Engineer: The surface in question is a patch of loops, rich in tyrosines and acidic side chains, on a DUF5348 domain-containing protein from Bacillota. The binder is a 67-residue helical minibinder.

Target: MSRIIYQGQLDGEFEGFDDEQIFKMSNGTYWIQAHYKYWYHYAYRPEAIITEEHGRYYLSVANEKIEVRKLNTAIETKINGEFKGWEGETSYVLMNGQKWKQAEYKYEYKYEYSPDVVIYEGFSGTYMHVAGTKVKVKRIK

Starting binder: NQIQQYIKQLQRLIQQMQKILMKMAGTSSYKEKKKLKRKYHKVLREYHRTMRKLQEAQEQQQKKQQQ

Predicted complex (target, then binder):
Amino acid sequence: MSRIIYQGQLDGEFEGFDDEQIFKMSNGTYWIQAHYKYWYHYAYRPEAIITEEHGRYYLSVANEKIEVRKLNTAIETKINGEFKGWEGETSYVLMNGQKWKQAEYKYEYKYEYSPDVVIYEGFSGTYMHVAGTKVKVKRIK
Amino acid sequence: NQIQQYIKQLQRLIQQMQKILMKMAGTSSYKEKKKLKRKYHKVLREYHRTMRKLQEAQEQQQKKQQQ
């Protein structure tokens, strides 16, 4: 028997499942995939349901379902200015005054002006999720 | 400006998708086609996100021009 924890819209773009995807519900809660599952899908603000079954949580969108865990997010803010991706040692100043530096080897170009940022404790460290990218980071101011 | 940056990004993403589709058409390997299809989906996700951001930027610019 499952219990509904949340039923409503997923906030922003939903891009299906992949590895360690995070999802924000319109009530402000964040959830992360508990395990890898690949499924391509795109929808903007789709209906989403979070259910609980025997202490485990599941996200359902568009007739696909995956186990998730609730994230206790530490920081929710925006890039102060332009986001242009990651070049190995890239750092960004955030609208909350903090500065964070890339802490893993990754090269990826993307452009977005003042995108939303989520900084959270993932499964293997501190991560920044921004503009569809996820990179391990470390605070430097 | 932001709109020009989004348009350039869309043009690049369209070119990337076209290249991937050409590679898929030219390979007979099931394993390679599956890998290319997944790569195509990643570019397509970026395309949709960028289109949304462009639309938002254009709407905001249009609103300011009506003042």

Analyst: Every structure here, and every gain or loss in binding, is computed rather than measured. The starting binder has no reliably placed pose.

Engineer: The first step swaps H to L at position 41 and R to I at position 49, on the second helix, neither with a defined contact. Is the binder predicted to be weaker?

Analyst: Yes, weaker. It still finds no settled pose, so contacts offer no explanation. The starting design remains the template, the best so far.

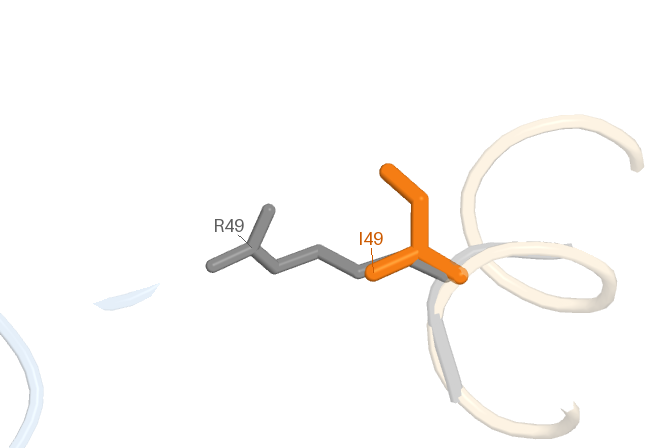
R to I at position 49, old binder overlaid and no target residue within range; close-ups show old side chains gray, new ones orange and target residues blue. Here and below, any dashes link polar atoms that lie close in one sampled model; the text follows the consensus of the predictions, so the two can differ.

Engineer: Weaker or stronger with Q to Y at position 9 and R to M at position 12, on the first helix, also without defined contacts?

Analyst: Far stronger in the prediction, and this becomes the template. A credible pose appears, with Y9 against target Y109, K110 and Y111, and M12 against Y109. Together they probably give those tyrosines a hydrophobic face to rest on.

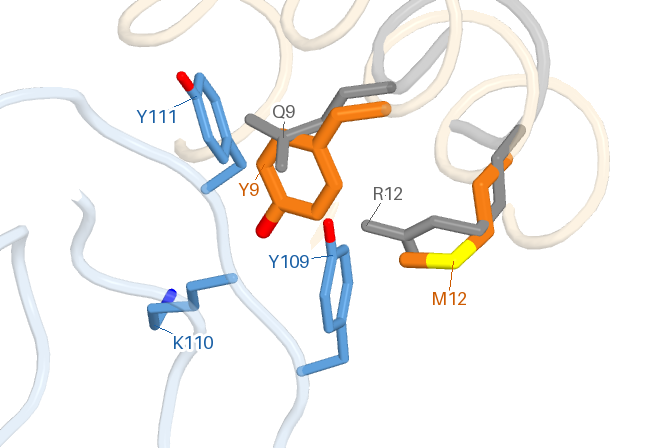
Q to Y at position 9 and R to M at position 12, with target Y109, K110 and Y111.

Engineer: Next come Y to F at position 6, E to R at position 46 and R to Y at position 52. Y6 contacts target Y111 and E112 and hydrogen-bonds to the Y113 backbone. E46 pairs with target K110, while R52 pairs with E13 and touches Y44. Does this compromise predicted binding?

Analyst: Yes, severely, and the pose becomes uncertain. Losing a hydroxyl, placing a positive charge near K110 or removing the partner of E13 could each contribute.

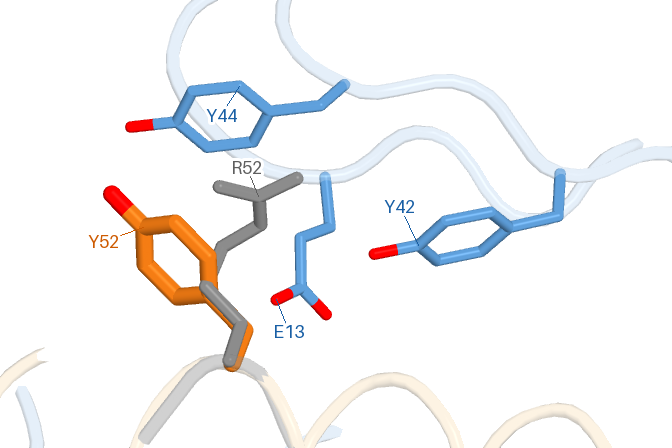
R to Y at position 52, overlaid on the template's pose, with target E13, Y42 and Y44.

Engineer: Consider Y to S at position 9, E to W at position 46 and H to W at position 48. These residues touch the target's Y109 to Y111 stretch, K110 and Y42, respectively. Harmful or helpful?

Analyst: Harmful in the model, and the binder shifts. S9 contacts only target Y111, hydrogen-bonding to its backbone. W46 lies against target K110, A131 and G132, while W48 finds no lasting partner. The added bulk apparently cannot replace the lost ring and salt bridge.

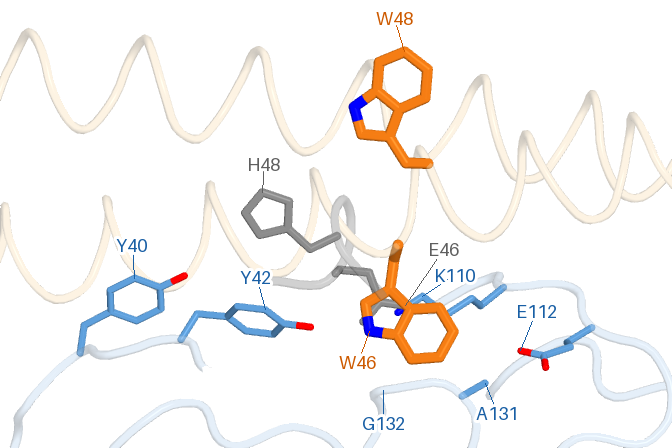
E to W at position 46 and H to W at position 48, with target Y40, Y42, K110, A131 and G132.

Engineer: Q5 rests on target Y111, and R52 meets target E13 and Y44. Do Q to I at position 5 and R to V at position 52 weaken the binder?

Analyst: Yes, predicted binding falls sharply, leaving no dependable pose. Valine lacks arginine's reach and charge, and both new residues are beta-branched, which helices tend to disfavor.

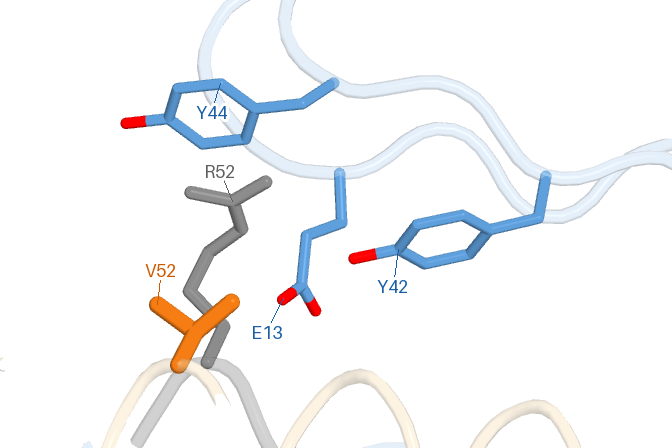
R to V at position 52, with target E13, Y42 and Y44.

Engineer: K42 forms a salt bridge with target D18, and K53 with target E112. Weaker or stronger with K to G at position 42 and K to Y at position 53?

Analyst: Much weaker, as computed, with no trustworthy placement. Both charges go, and glycine may loosen the helix, so the cause is hard to assign.

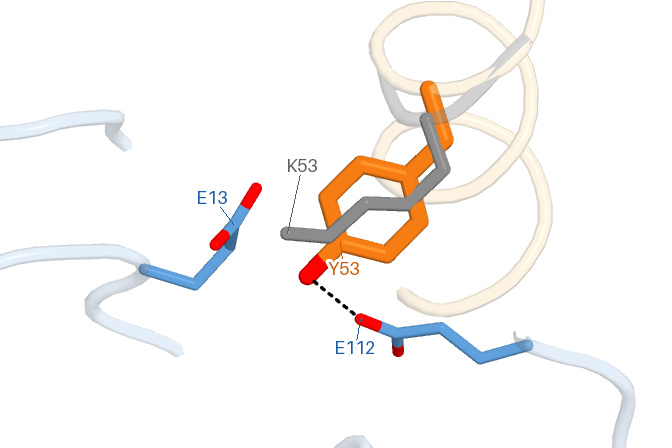
K to Y at position 53, with target E13 and E112.

Engineer: Q2 touches target Y113, and Y9 spans target Y109 to Y111. Do Q to N at position 2 and Y to M at position 9 compromise the modelled binding?

Analyst: Yes, they do. N2 only grazes Y113, and M9 keeps K110 and Y111 but misses Y109. The binder's Y6 hydrogen bond and K42 salt bridge also disappear. A broad ring may seat this helix better than a flexible chain.

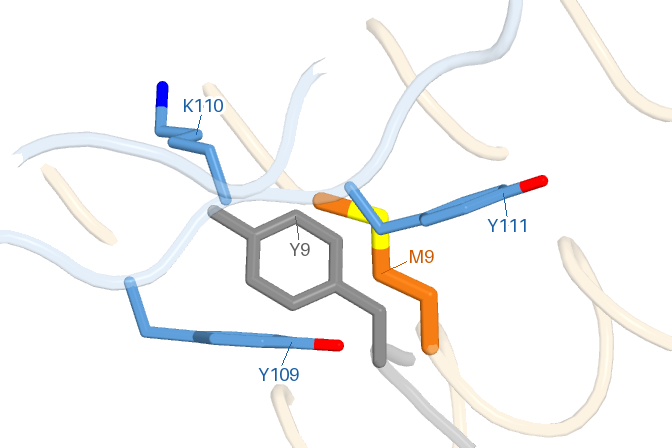
Y to M at position 9, with target Y109, K110 and Y111.

Engineer: L44 leans on target Y40, while R49 contacts target E13 and A131 and pairs with E112. Are L to A at position 44 and R to N at position 49 harmful or helpful?

Analyst: Harmful, by prediction. A44 loses contact, N49 just hydrogen-bonds to E13, and the binder moves. Its K42 and R45 gain salt bridges to target E15, which seemingly cannot make up for the shortened side chains.

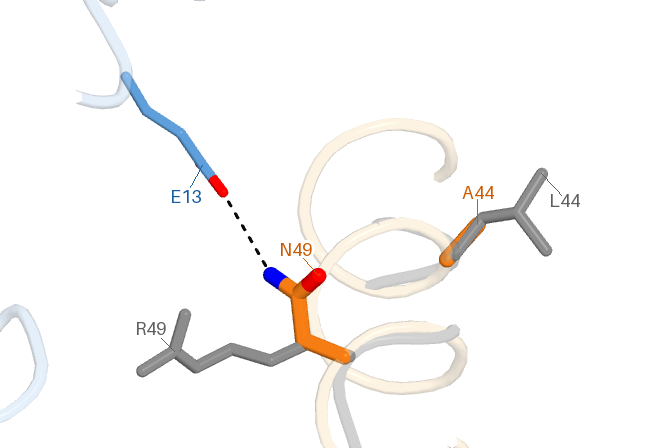
R to N at position 49 and L to A at position 44, old binder overlaid on the new pose, with target E13.

Engineer: T50 has no consistent partner. Does T to S at position 50 make a weaker binder?

Analyst: No, predicted binding is about unchanged, and the template keeps threonine. S50 just brushes target Y111, so the missing methyl probably matters little.

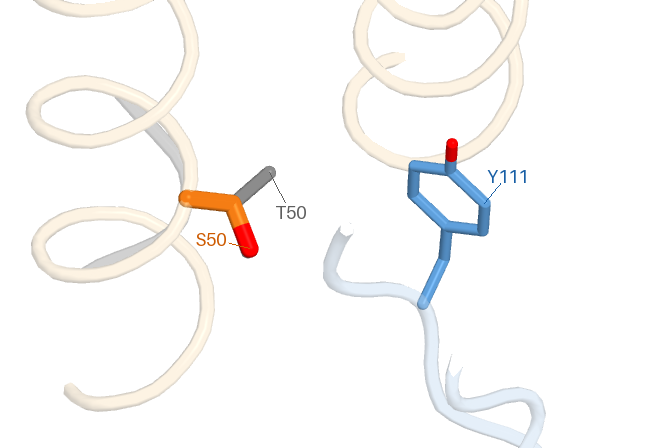
T to S at position 50, with target Y111.

Engineer: K53 lies against target E112 in a salt bridge. Weaker or stronger with K to R at position 53?

Analyst: Stronger in the model, so it joins the template. R53 pairs with both E112 and target E13, probably because its broad guanidinium group can span neighboring carboxylates. The gain comes even though binder K42 loses its bridge to target D18.

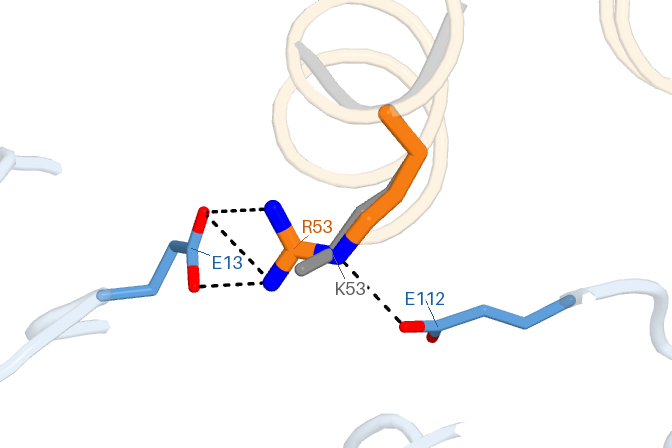
K to R at position 53, with target E13 and E112.

Engineer: Q2 sits on target Y113 and Q5 on target Y111. Do Q to P at position 2 and Q to M at position 5 compromise binding?

Analyst: No, they are a predicted improvement, and both carry forward. The partners stay the same, but less polar side chains may suit those rings better. Proline is also easily accommodated at the start of a helix.

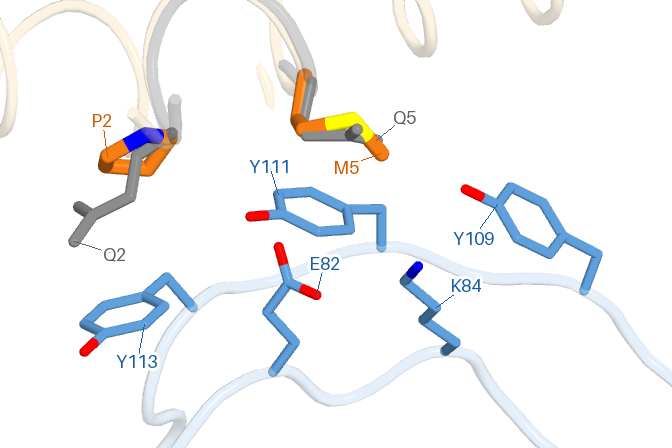
Q to P at position 2 and Q to M at position 5, with target Y109, Y111 and Y113.

Engineer: Y9 still covers target Y109 to Y111, while R49 now pairs with target E15 and touches A131. Are Y to H at position 9 and R to Y at position 49 harmful or helpful?

Analyst: Very harmful in the prediction, with no clear pose left. Histidine offers less hydrophobic surface, and tyrosine brings no positive charge to the acidic patch. Either could matter.

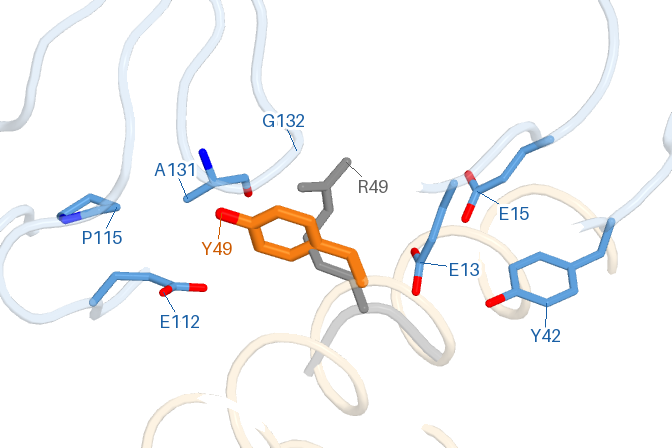
R to Y at position 49, with target E13, E15, E112 and A131.

Engineer: Take M to I at position 12, R to H at position 49 and R to I at position 52. M12 touches target Y109, R49 meets E15 and A131, and R52 touches Y44. Is the binder weaker?

Analyst: Yes, it is expected to be. I12 keeps Y109, H49 hydrogen-bonds to target E112, and I52 loses contact. Binder L44 and H48 also leave target Y40 and Y42. Losing the arginines' reach and charge is a plausible cause.

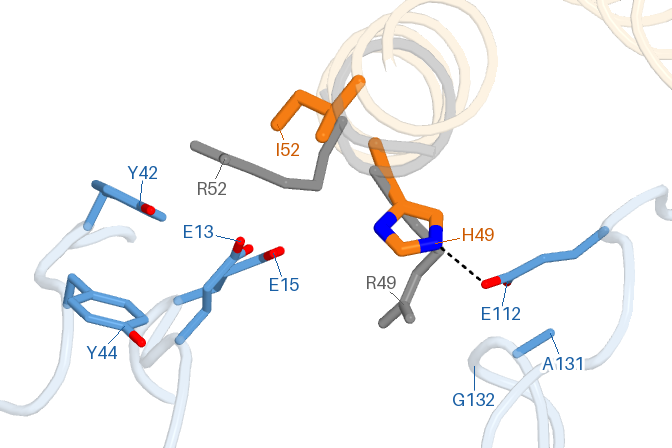
R to H at position 49 and R to I at position 52, with target E13, E15, Y44 and E112.

Engineer: The binder's own Y40 has no regular contact with the target. Weaker or stronger with Y to L at position 40?

Analyst: Neither, as modelled, and the template stands. Leucine makes no lasting contact either, which fits a position outside the interface.

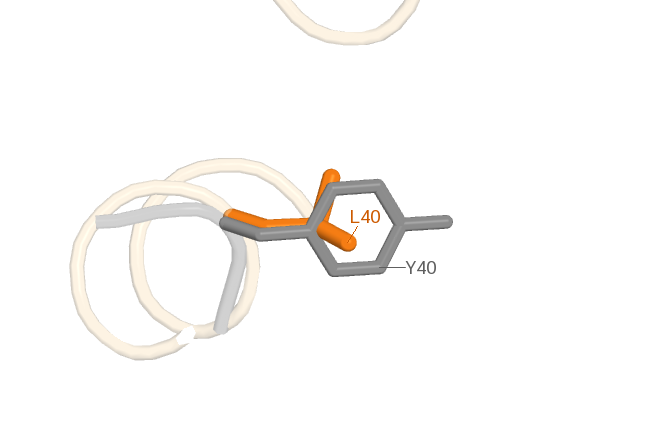
Y to L at binder position 40, with no target residue near enough to draw.

Engineer: K42 grazes target D18, E46 pairs with target K110, and H48 rests on target Y42. Do K to E at position 42, E to S at position 46 and H to K at position 48 compromise binding?

Analyst: No, predicted binding improves, and the template takes all three. S46 hydrogen-bonds to K110, K48 keeps Y42 and adds a hydrogen bond to target Y40, and binder R49 regains its bridge to target E112. These may outweigh E42 sitting near the like-charged D18 and binder R45 losing its bridge there. No single swap can be credited.

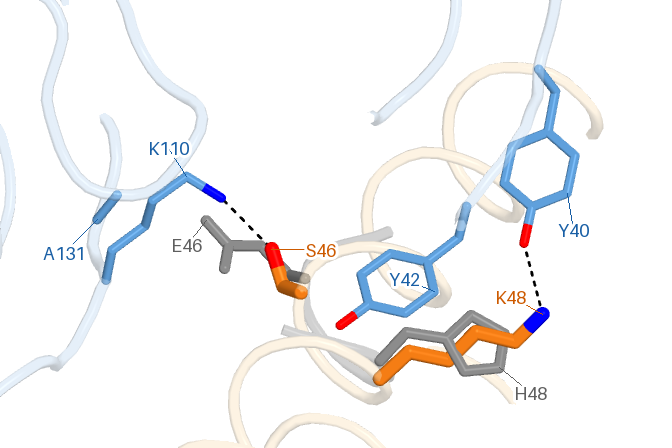
H to K at position 48 and E to S at position 46, with target Y40, Y42 and K110.

Engineer: Neither N1, at the binder's tip, nor G26, in its first helix, keeps contact with the target. Are N to S at position 1 and G to A at position 26 harmful or helpful?

Analyst: Roughly neutral in the prediction, and neither is kept. Both remain off the interface, which probably explains it.

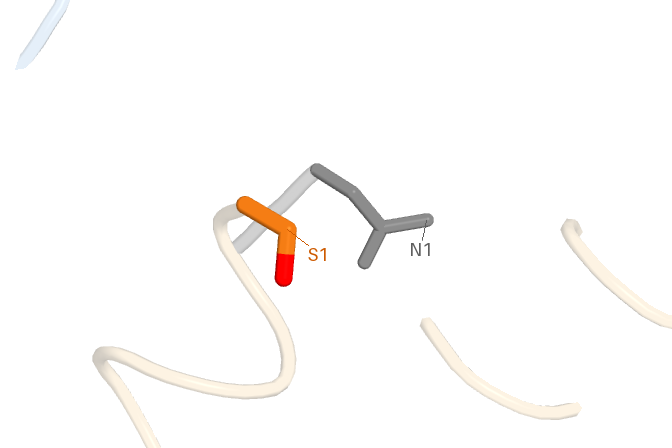
N to S at position 1, with no target residue in range.

Engineer: M5 lies on target Y111 and R52 on target Y44. Do M to L at position 5 and R to F at position 52 make a weaker binder?

Analyst: Yes, far weaker, as computed. L5 still touches Y111, but F52 finds no stable partner. That points toward position 52, though leucine may also fit less well.

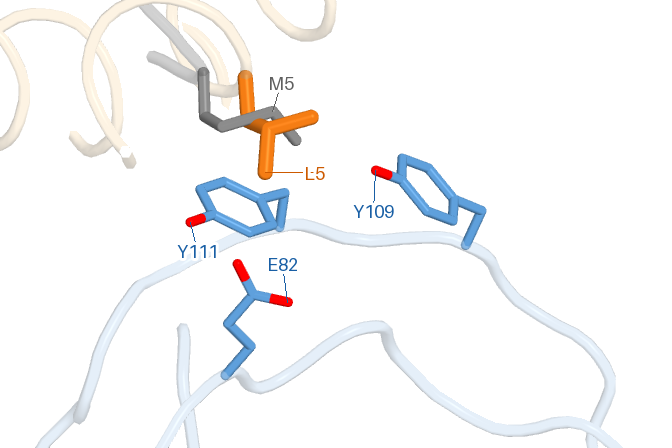
M to L at position 5, with target E82, Y109 and Y111.

Engineer: Which design is best overall, and what does this target want?

Analyst: The best carries P2, M5, Y9, M12, E42, S46, K48 and R53. It has a confidently modelled interface and is predicted to bind far better than the start.

Final binder: NPIQMYIKYLQMLIQQMQKILMKMAGTSSYKEKKKLKRKYHEVLRSYKRTMRRLQEAQEQQQKKQQQ

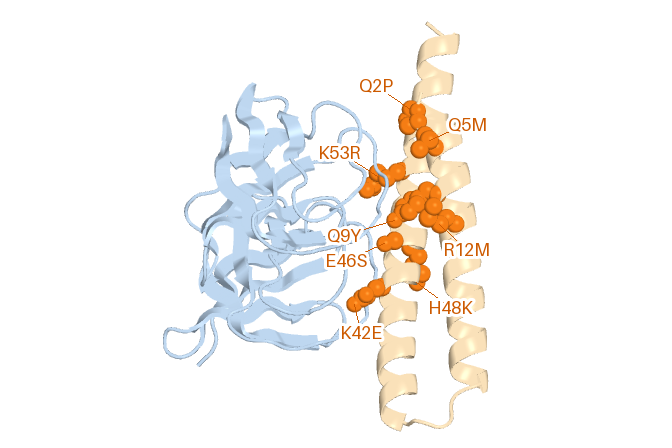
The whole final complex, target pale blue and binder pale orange, with side chains that differ from the start as orange spheres.

Analyst: On the first helix, the predictions favor nonpolar P2, M5 and M12 with aromatic Y6 and Y9, covering target Y109, Y111 and Y113. On the second, they favor long, positive side chains: R49 and R53 between target E13 and E112, R52 on target Y44, and K48 by target Y40 and Y42. Binder R38 pairs with target D18, binder H41, L44 and R45 rest on target Y40, and a small polar S46 suffices beside target K110.

The models argue against shrinking Y9 or putting uncharged residues at 49, 52 or 53, although those swaps always come with others. Binder positions 1, 26, 40 and 50 appear tolerant of the swaps tried, with little to gain.